# Minibinder edits against a DsrE family protein

The target is a DsrE family protein from Pseudomonadota.

Target sequence: MFRQSILNRVSSLCAAFMLAASASAPTLAAEGYDKQKVVYHLNEYGPQKQTAVLRNVQNHLNAVGADNIELAVVMHGNGLSLLLYPDSLSETKMKEANADDQMQARIAGLKQQGVAFKICANTLKGRNVEMDDLYDADDADIVPSGVAEIAKLQAQGYTYLKP

Starting binder: SNSSSVKFTKKDIGLSPEEREARAAKKEYLRIRNEIRKTLIKMLAAGKNLSPATRQLIEEIIAAL

The two are predicted to dock like this:
Amino acid sequence: MFRQSILNRVSSLCAAFMLAASASAPTLAAEGYDKQKVVYHLNEYGPQKQTAVLRNVQNHLNAVGADNIELAVVMHGNGLSLLLYPDSLSETKMKEANADDQMQARIAGLKQQGVAFKICANTLKGRNVEMDDLYDADDADIVPSGVAEIAKLQAQGYTYLKP
Amino acid sequence: SNSSSVKFTKKDIGLSPEEREARAAKKEYLRIRNEIRKTLIKMLAAGKNLSPATRQLIEEIIAAL
């Protein structure tokens, strides 16, 4: 019993010492990313997949720092469902409308951190979607073509991501 | 313009005048409700200084819309 007690105390002291050393080292290593410019390509249905993409965006902001990144999400085709109000679905040619309260809150939080959400004008026309059908969409968010905007941003030094 | 500045669109084809007016009224109601909901959700996102009671009230209003 005393031998196990002494051994347990030695093990606890070693664990505490190693834990303290580990805590110091990770803090210093967390300064690893330079300024970034990124474009996320969103062109698919599926509210769970879209949530996972926005979660990836949030993790990206957390890792780089929201003031150290220029991040755009470009929506075209089926991806416009991210902003489409469920009550507007029947007025459009879209198959999904994924802008429920939770999705709106996710988008609002990302916009508060400086994320730009860009809307393809060709998708608006082709899917019979009006601006008032979309959560928090402004005329300034509209681009002539989603894919052309992605190409433009890449030419300006944005890294392309499609998780 | 091609954007919905005109009250009558392809979506209005085959509707009576009364049906078109009802559809327009419903769209305006939904637009107003969605603007109110948007404003409240943005307050929650930006409002780090909101009390827990105020946050809960805003969330309850959103749920009732």

All structures and binding outcomes here are computational predictions, and none was measured.

## Asn34 to Leu

Changing binder Asn34 to Leu ranked far worse than the starting design, which remained the working design. Asn34, in the second helix, had rested against target Tyr85. The variant had no reliable placement, suggesting that a purely hydrophobic side chain suited this spot poorly.

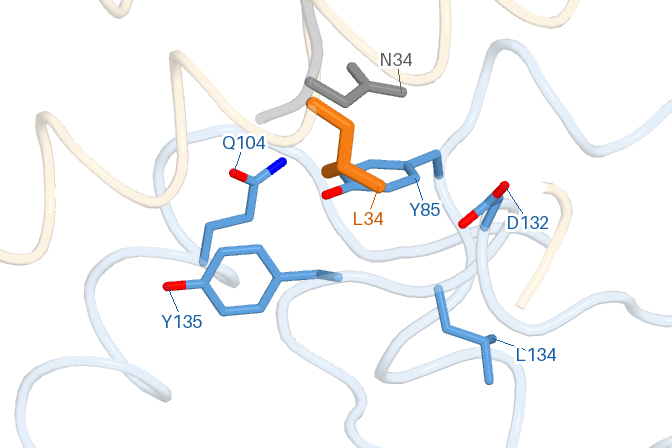
Asn34 to Leu on the earlier pose, with the old side chain gray, the new one orange and target residues, including Tyr85, blue. Here and below, any dashes link polar atoms that lie close in one sampled model; the description keeps to bonds found in a majority of the models.

## Lys38 to Asn

Replacing Lys38 with Asn, also in the second helix, was predicted to be tolerated. Lysine had touched target Tyr135 and formed a salt bridge with Asp136. Asparagine kept the Tyr135 contact and hydrogen-bonded to Tyr85, perhaps offsetting the lost bridge and some packing lost by binder Leu30 and Ile41. The working design stayed unchanged.

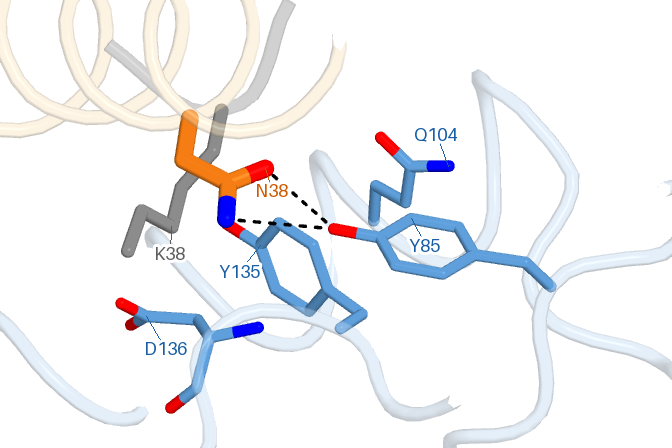
Lys38 to Asn near target Tyr85, Tyr135 and Asp136.

## Leu30 to Arg and Arg37 to His

The variant with Leu30 to Arg and Arg37 to His came out behind in the prediction. Where leucine had simply leaned on target Asp87, arginine formed a salt bridge and also reached Tyr85, Ser88 and the Asp132 backbone. His37 met target Gln104 and Tyr135 but gave up the salt bridge to Asp101, and the binder shifted. That lost charge pair may have outweighed the gains, though neither edit was tested alone.

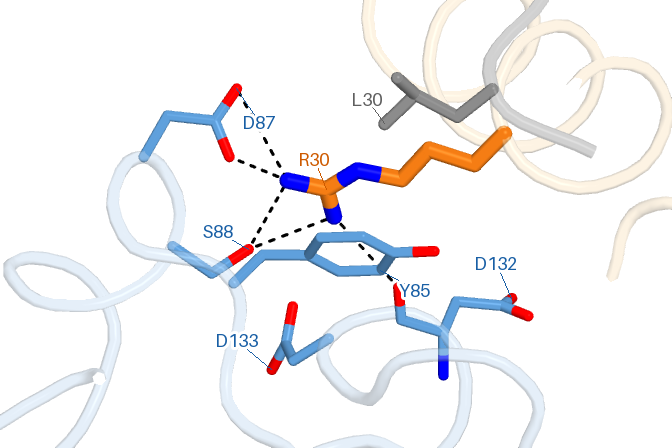
Leu30 to Arg near target Tyr85, Asp87 and Ser88, with the old binder overlaid on the new pose.

## Lys42 to Gln

Exchanging Lys42 for Gln was predicted to impair binding. From the second helix, lysine had lain against target Asp136 and paired with its charge. Neutral glutamine only grazed that area, so the positive charge probably mattered.

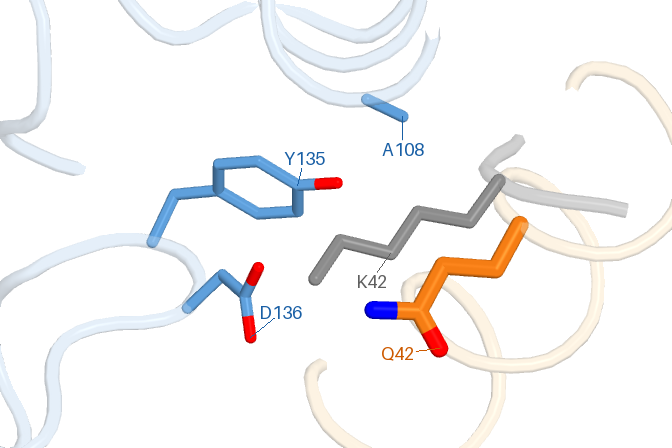
Lys42 to Gln near target Asp136, with the old binder overlaid on the new pose.

## Thr9 to Tyr and Lys38 to Gly

Together, Thr9 to Tyr and Lys38 to Gly ranked about level with the working design and were not kept. Loop residue Thr9 had brushed target Glu130, whereas tyrosine found no stable partner. Glycine lost the Asp136 salt bridge, the binder moved, and its Lys11 let go of target Glu91 and Asn128. The contacts did not explain why these losses cost so little.

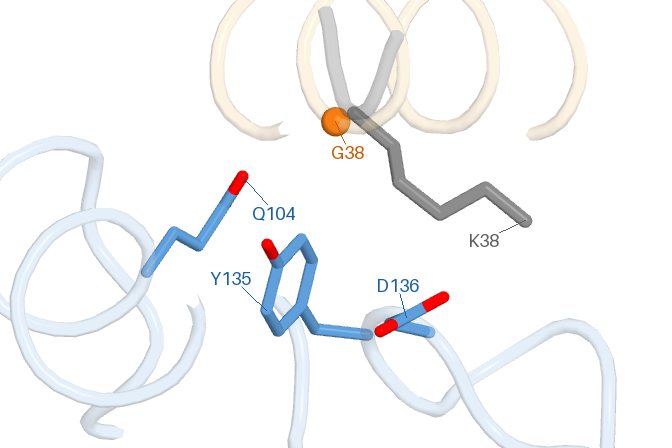
Lys38 to Gly near target Tyr135 and Asp136.

## Lys11 to Ile and Ile41 to Ala

Pairing Lys11 to Ile with Ile41 to Ala was predicted to be severely damaging. From its loop, Lys11 had hydrogen-bonded to the backbone of target Glu91 and Asn128 and formed a salt bridge with Glu130. Helical Ile41 had covered target Gln104 and Ala105. The variant had no dependable pose, and either the missing amine or the reduced bulk could have been responsible.

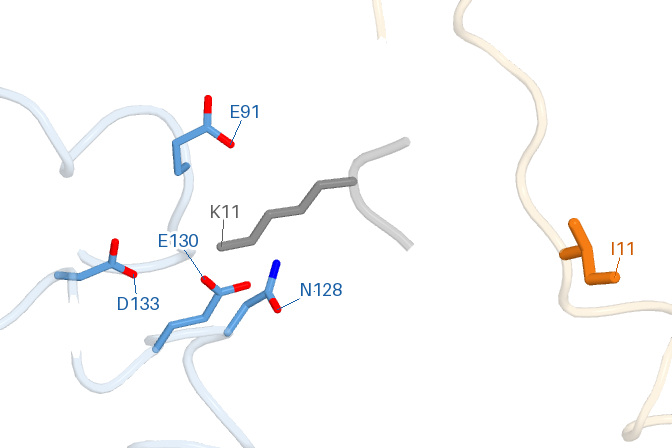
Lys11 to Ile on the earlier pose, near target Glu91, Asn128 and Glu130.

## Ser16 to Thr and Asn34 to His

With Ser16 to Thr and Asn34 to His, the variant ranked better and became the working design. Loop position 16 made no lasting target contact before or after. Histidine preserved the packing against target Tyr85 and added a hydrogen bond to Asp87. A ring with polar nitrogens plausibly suited both neighbors, although its contribution was not separated from that of Thr16.

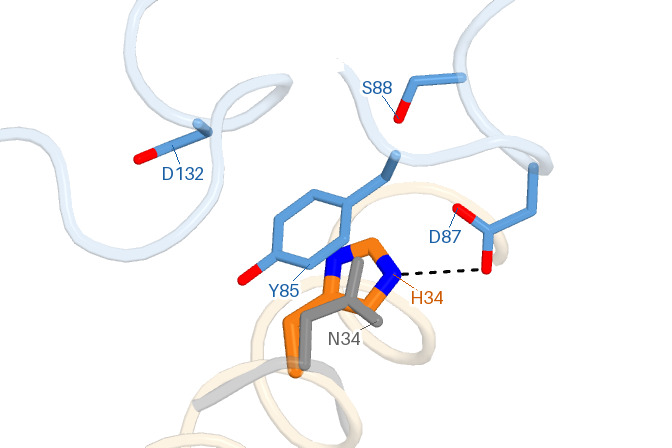
Asn34 to His near target Tyr85 and Asp87.

## Arg37 to Lys

Substituting Lys for Arg37 was predicted to be advantageous, and the edit was carried forward. Both residues formed a salt bridge with target Asp101, but lysine also packed against it. Its smaller charged tip may have allowed a closer fit.

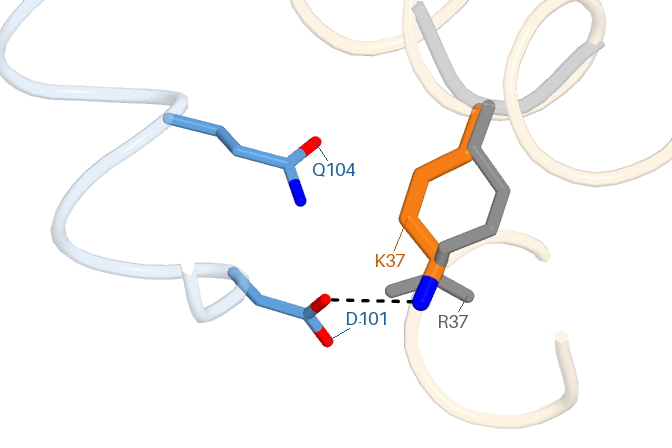
Arg37 to Lys near target Asp101 and Gln104.

## Ser5 to Gln and Leu30 to Lys

Ser5 to Gln with Leu30 to Lys made no real difference to the ranking, so the working design stood. In the first helix, Gln5 lost serine's faint contact with target Asp132. Lys30 still lay against target Asp87 and added a hydrogen bond to its backbone, while binder Lys27 lost a salt bridge to target Asp133. These changes may have canceled out.

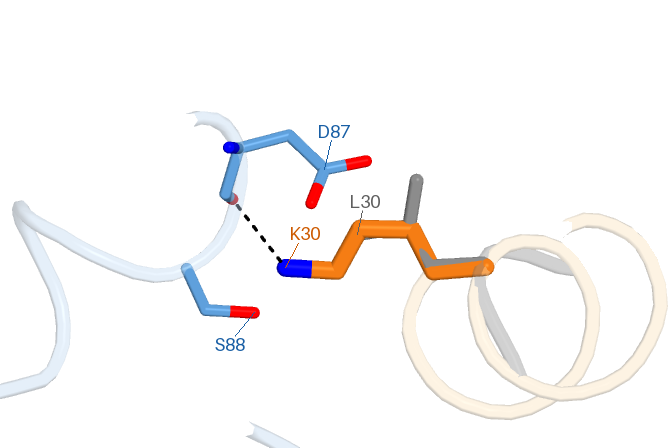
Leu30 to Lys near target Asp87 and Ser88.

## His34 to Ile and Lys42 to Asn

Combining His34 to Ile with Lys42 to Asn came out far behind in the prediction. The model could not place this variant with confidence. Isoleucine could not supply histidine's hydrogen bond to target Asp87, nor asparagine the charge that had paired with Asp136, so both edits may have contributed.

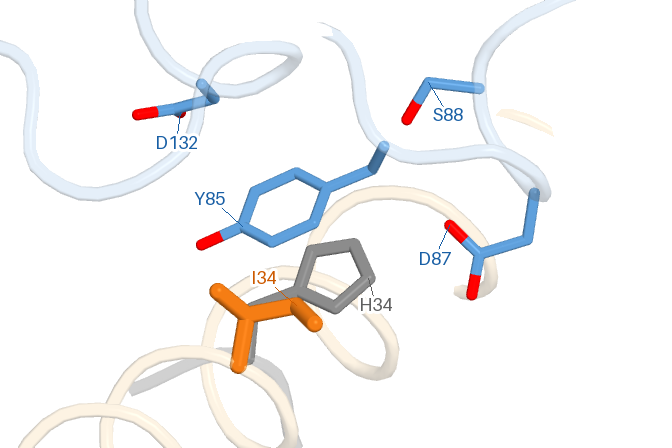
His34 to Ile on the earlier pose, near target Tyr85 and Asp87.

## Lys27 to Arg and His34 to Ser

The edits Lys27 to Arg and His34 to Ser together ranked far worse, leaving the binding position uncertain. Lys27, in the second helix, had bridged target Glu130 and Asp133, and arginine retained its charge. Serine, though polar, was perhaps too short to span target Tyr85 and Asp87, but a poor arginine fit could not be excluded.

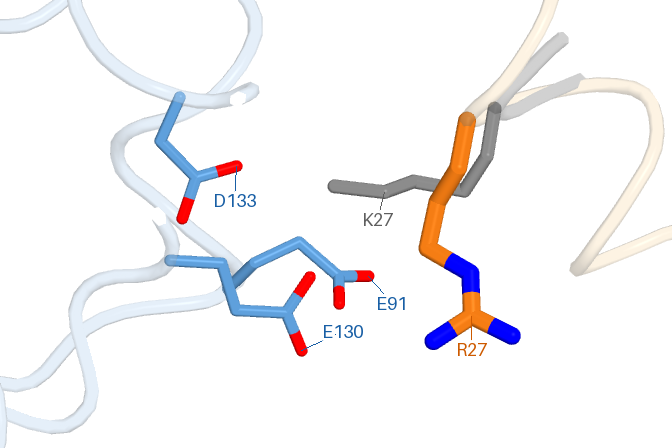
Lys27 to Arg on the earlier pose, near target Glu130 and Asp133.

## Val6 to Thr and Thr9 to Leu

Changing Val6 to Thr and Thr9 to Leu was predicted to be tolerated, and the working design remained as it was. Position 6, in the first helix, had no persistent target contact in either form. Leu9 lost a glancing touch on target Glu130, and binder Lys11 stopped packing against target Glu91. Both edited positions appeared peripheral.

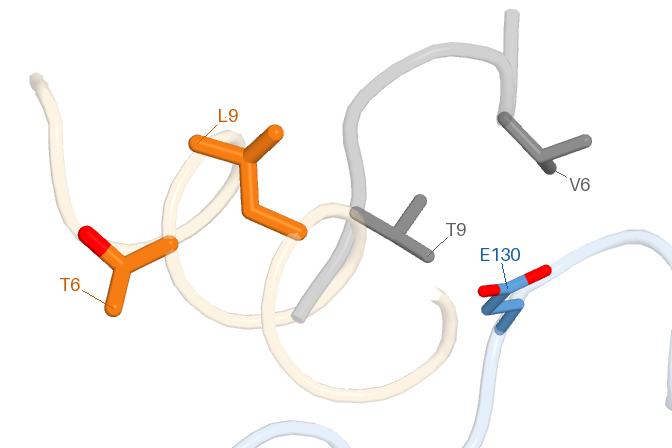
Val6 to Thr and Thr9 to Leu, shown with target Glu130.

## Lys37 to Met

Methionine in place of Lys37 ranked worse. Similar in shape but uncharged, it lost the salt bridge and only skimmed target Asp101 and Gln104. Binder Lys42 also stopped packing against target Asp136. A long, flexible side chain was apparently insufficient without the charge.

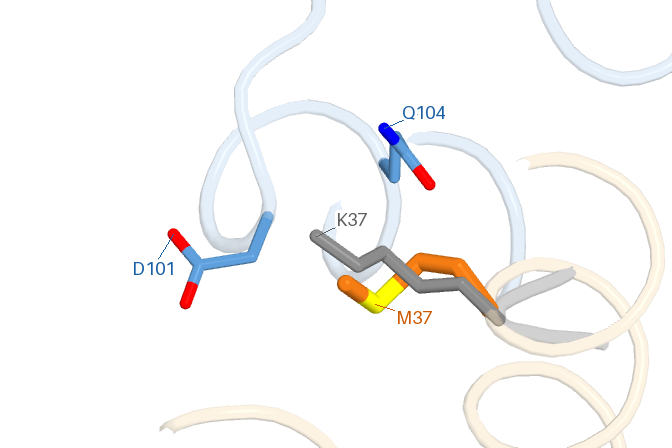
Lys37 to Met near target Asp101 and Gln104.

## His34 to Met and Lys38 to Asn

His34 to Met alongside Lys38 to Asn was predicted to impair binding greatly, and no credible pose emerged. The edits removed the groups that had bonded to target Asp87 and Asp136. Because Asn38 alone had been tolerated in the starting design, methionine was the likelier cause.

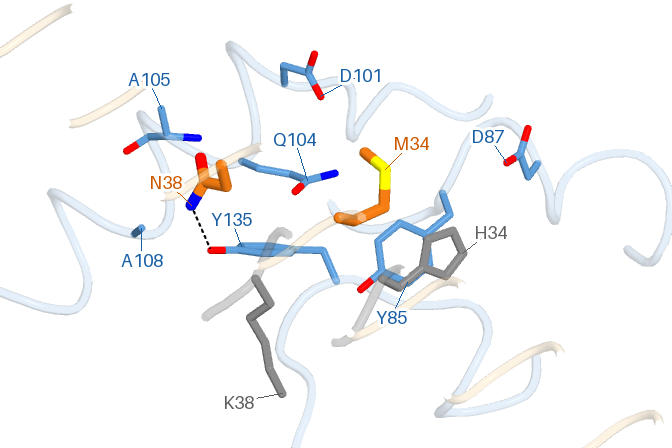
His34 to Met and Lys38 to Asn near target Tyr85, Asp87 and Tyr135.

## Lys37 to Leu

Turning Lys37 into Leu ranked far worse. Leucine made only marginal contact with target Asp101 and Gln104, and binder Arg31 and Lys42 lost their packing against target Asp132 and Asp136, respectively. Beyond lacking charge, its branched shape may have fitted less easily than methionine's.

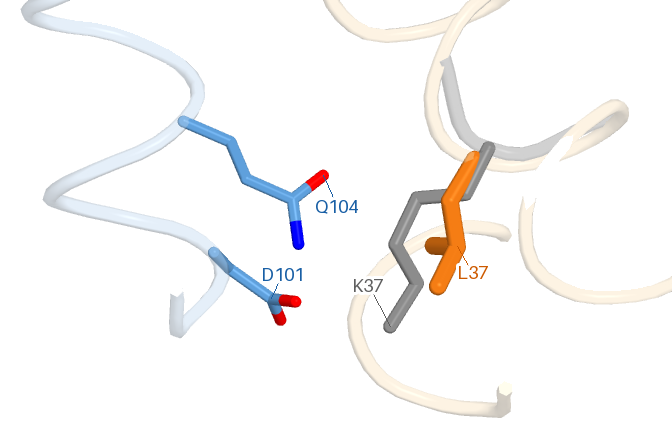
Lys37 to Leu near target Asp101 and Gln104.

## Ala45 to Leu

Enlarging Ala45 to Leu came out behind in the prediction. Alanine, late in the second helix, had sat against target Ala108. Leucine reached Gly109 as well, but binder Lys42 lost its packing against target Asp136, so the extra bulk may have disturbed the neighboring fit.

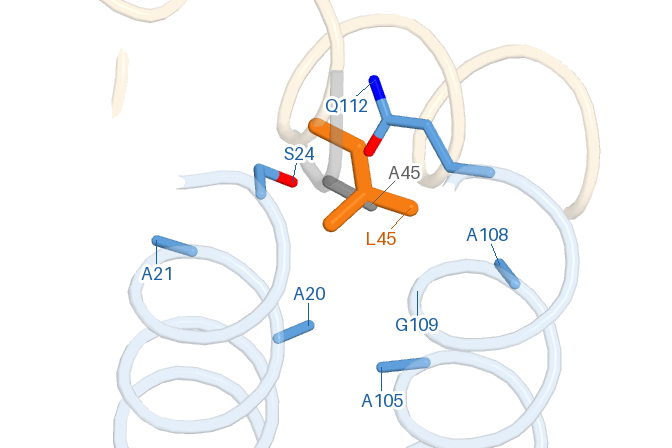
Ala45 to Leu near target Ala108 and Gly109, with the old binder overlaid on the new pose.

## The resulting design

The best design carried Ser16 to Thr, Asn34 to His and Arg37 to Lys. It ranked far better than the start, with a confidently predicted interface.

Final binder: SNSSSVKFTKKDIGLTPEEREARAAKKEYLRIRHEIKKTLIKMLAAGKNLSPATRQLIEEIIAAL

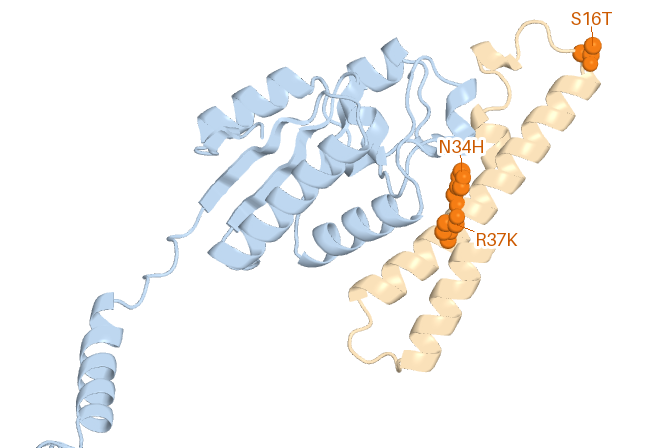
The final complex, with the target pale blue, the binder pale orange and the changed side chains as orange spheres.

## What the predictions favored

The predictions favored a positively charged second helix facing the target's acidic residues. The clearest preferences were binder Lys37 against target Asp101 and binder Lys42 against target Asp136. Binder Lys11, Arg23, Lys27 and Arg33 supplied further salt bridges, though none was tested alone.

At binder position 34, the favored design had histidine, touching target Tyr85 while hydrogen-bonding to Asp87. Toward the helix's end, it had Ile41 over target Gln104 and Ala105, and a small residue at 45 against target Ala108. Binder positions 5, 6, 9, 30 and 38 accepted some substitutions without a clear gain.

The predictions argued against removing the charge at 37 or 42, adding bulk at 45, and placing aliphatic side chains or serine at 34, where only leucine was tried alone.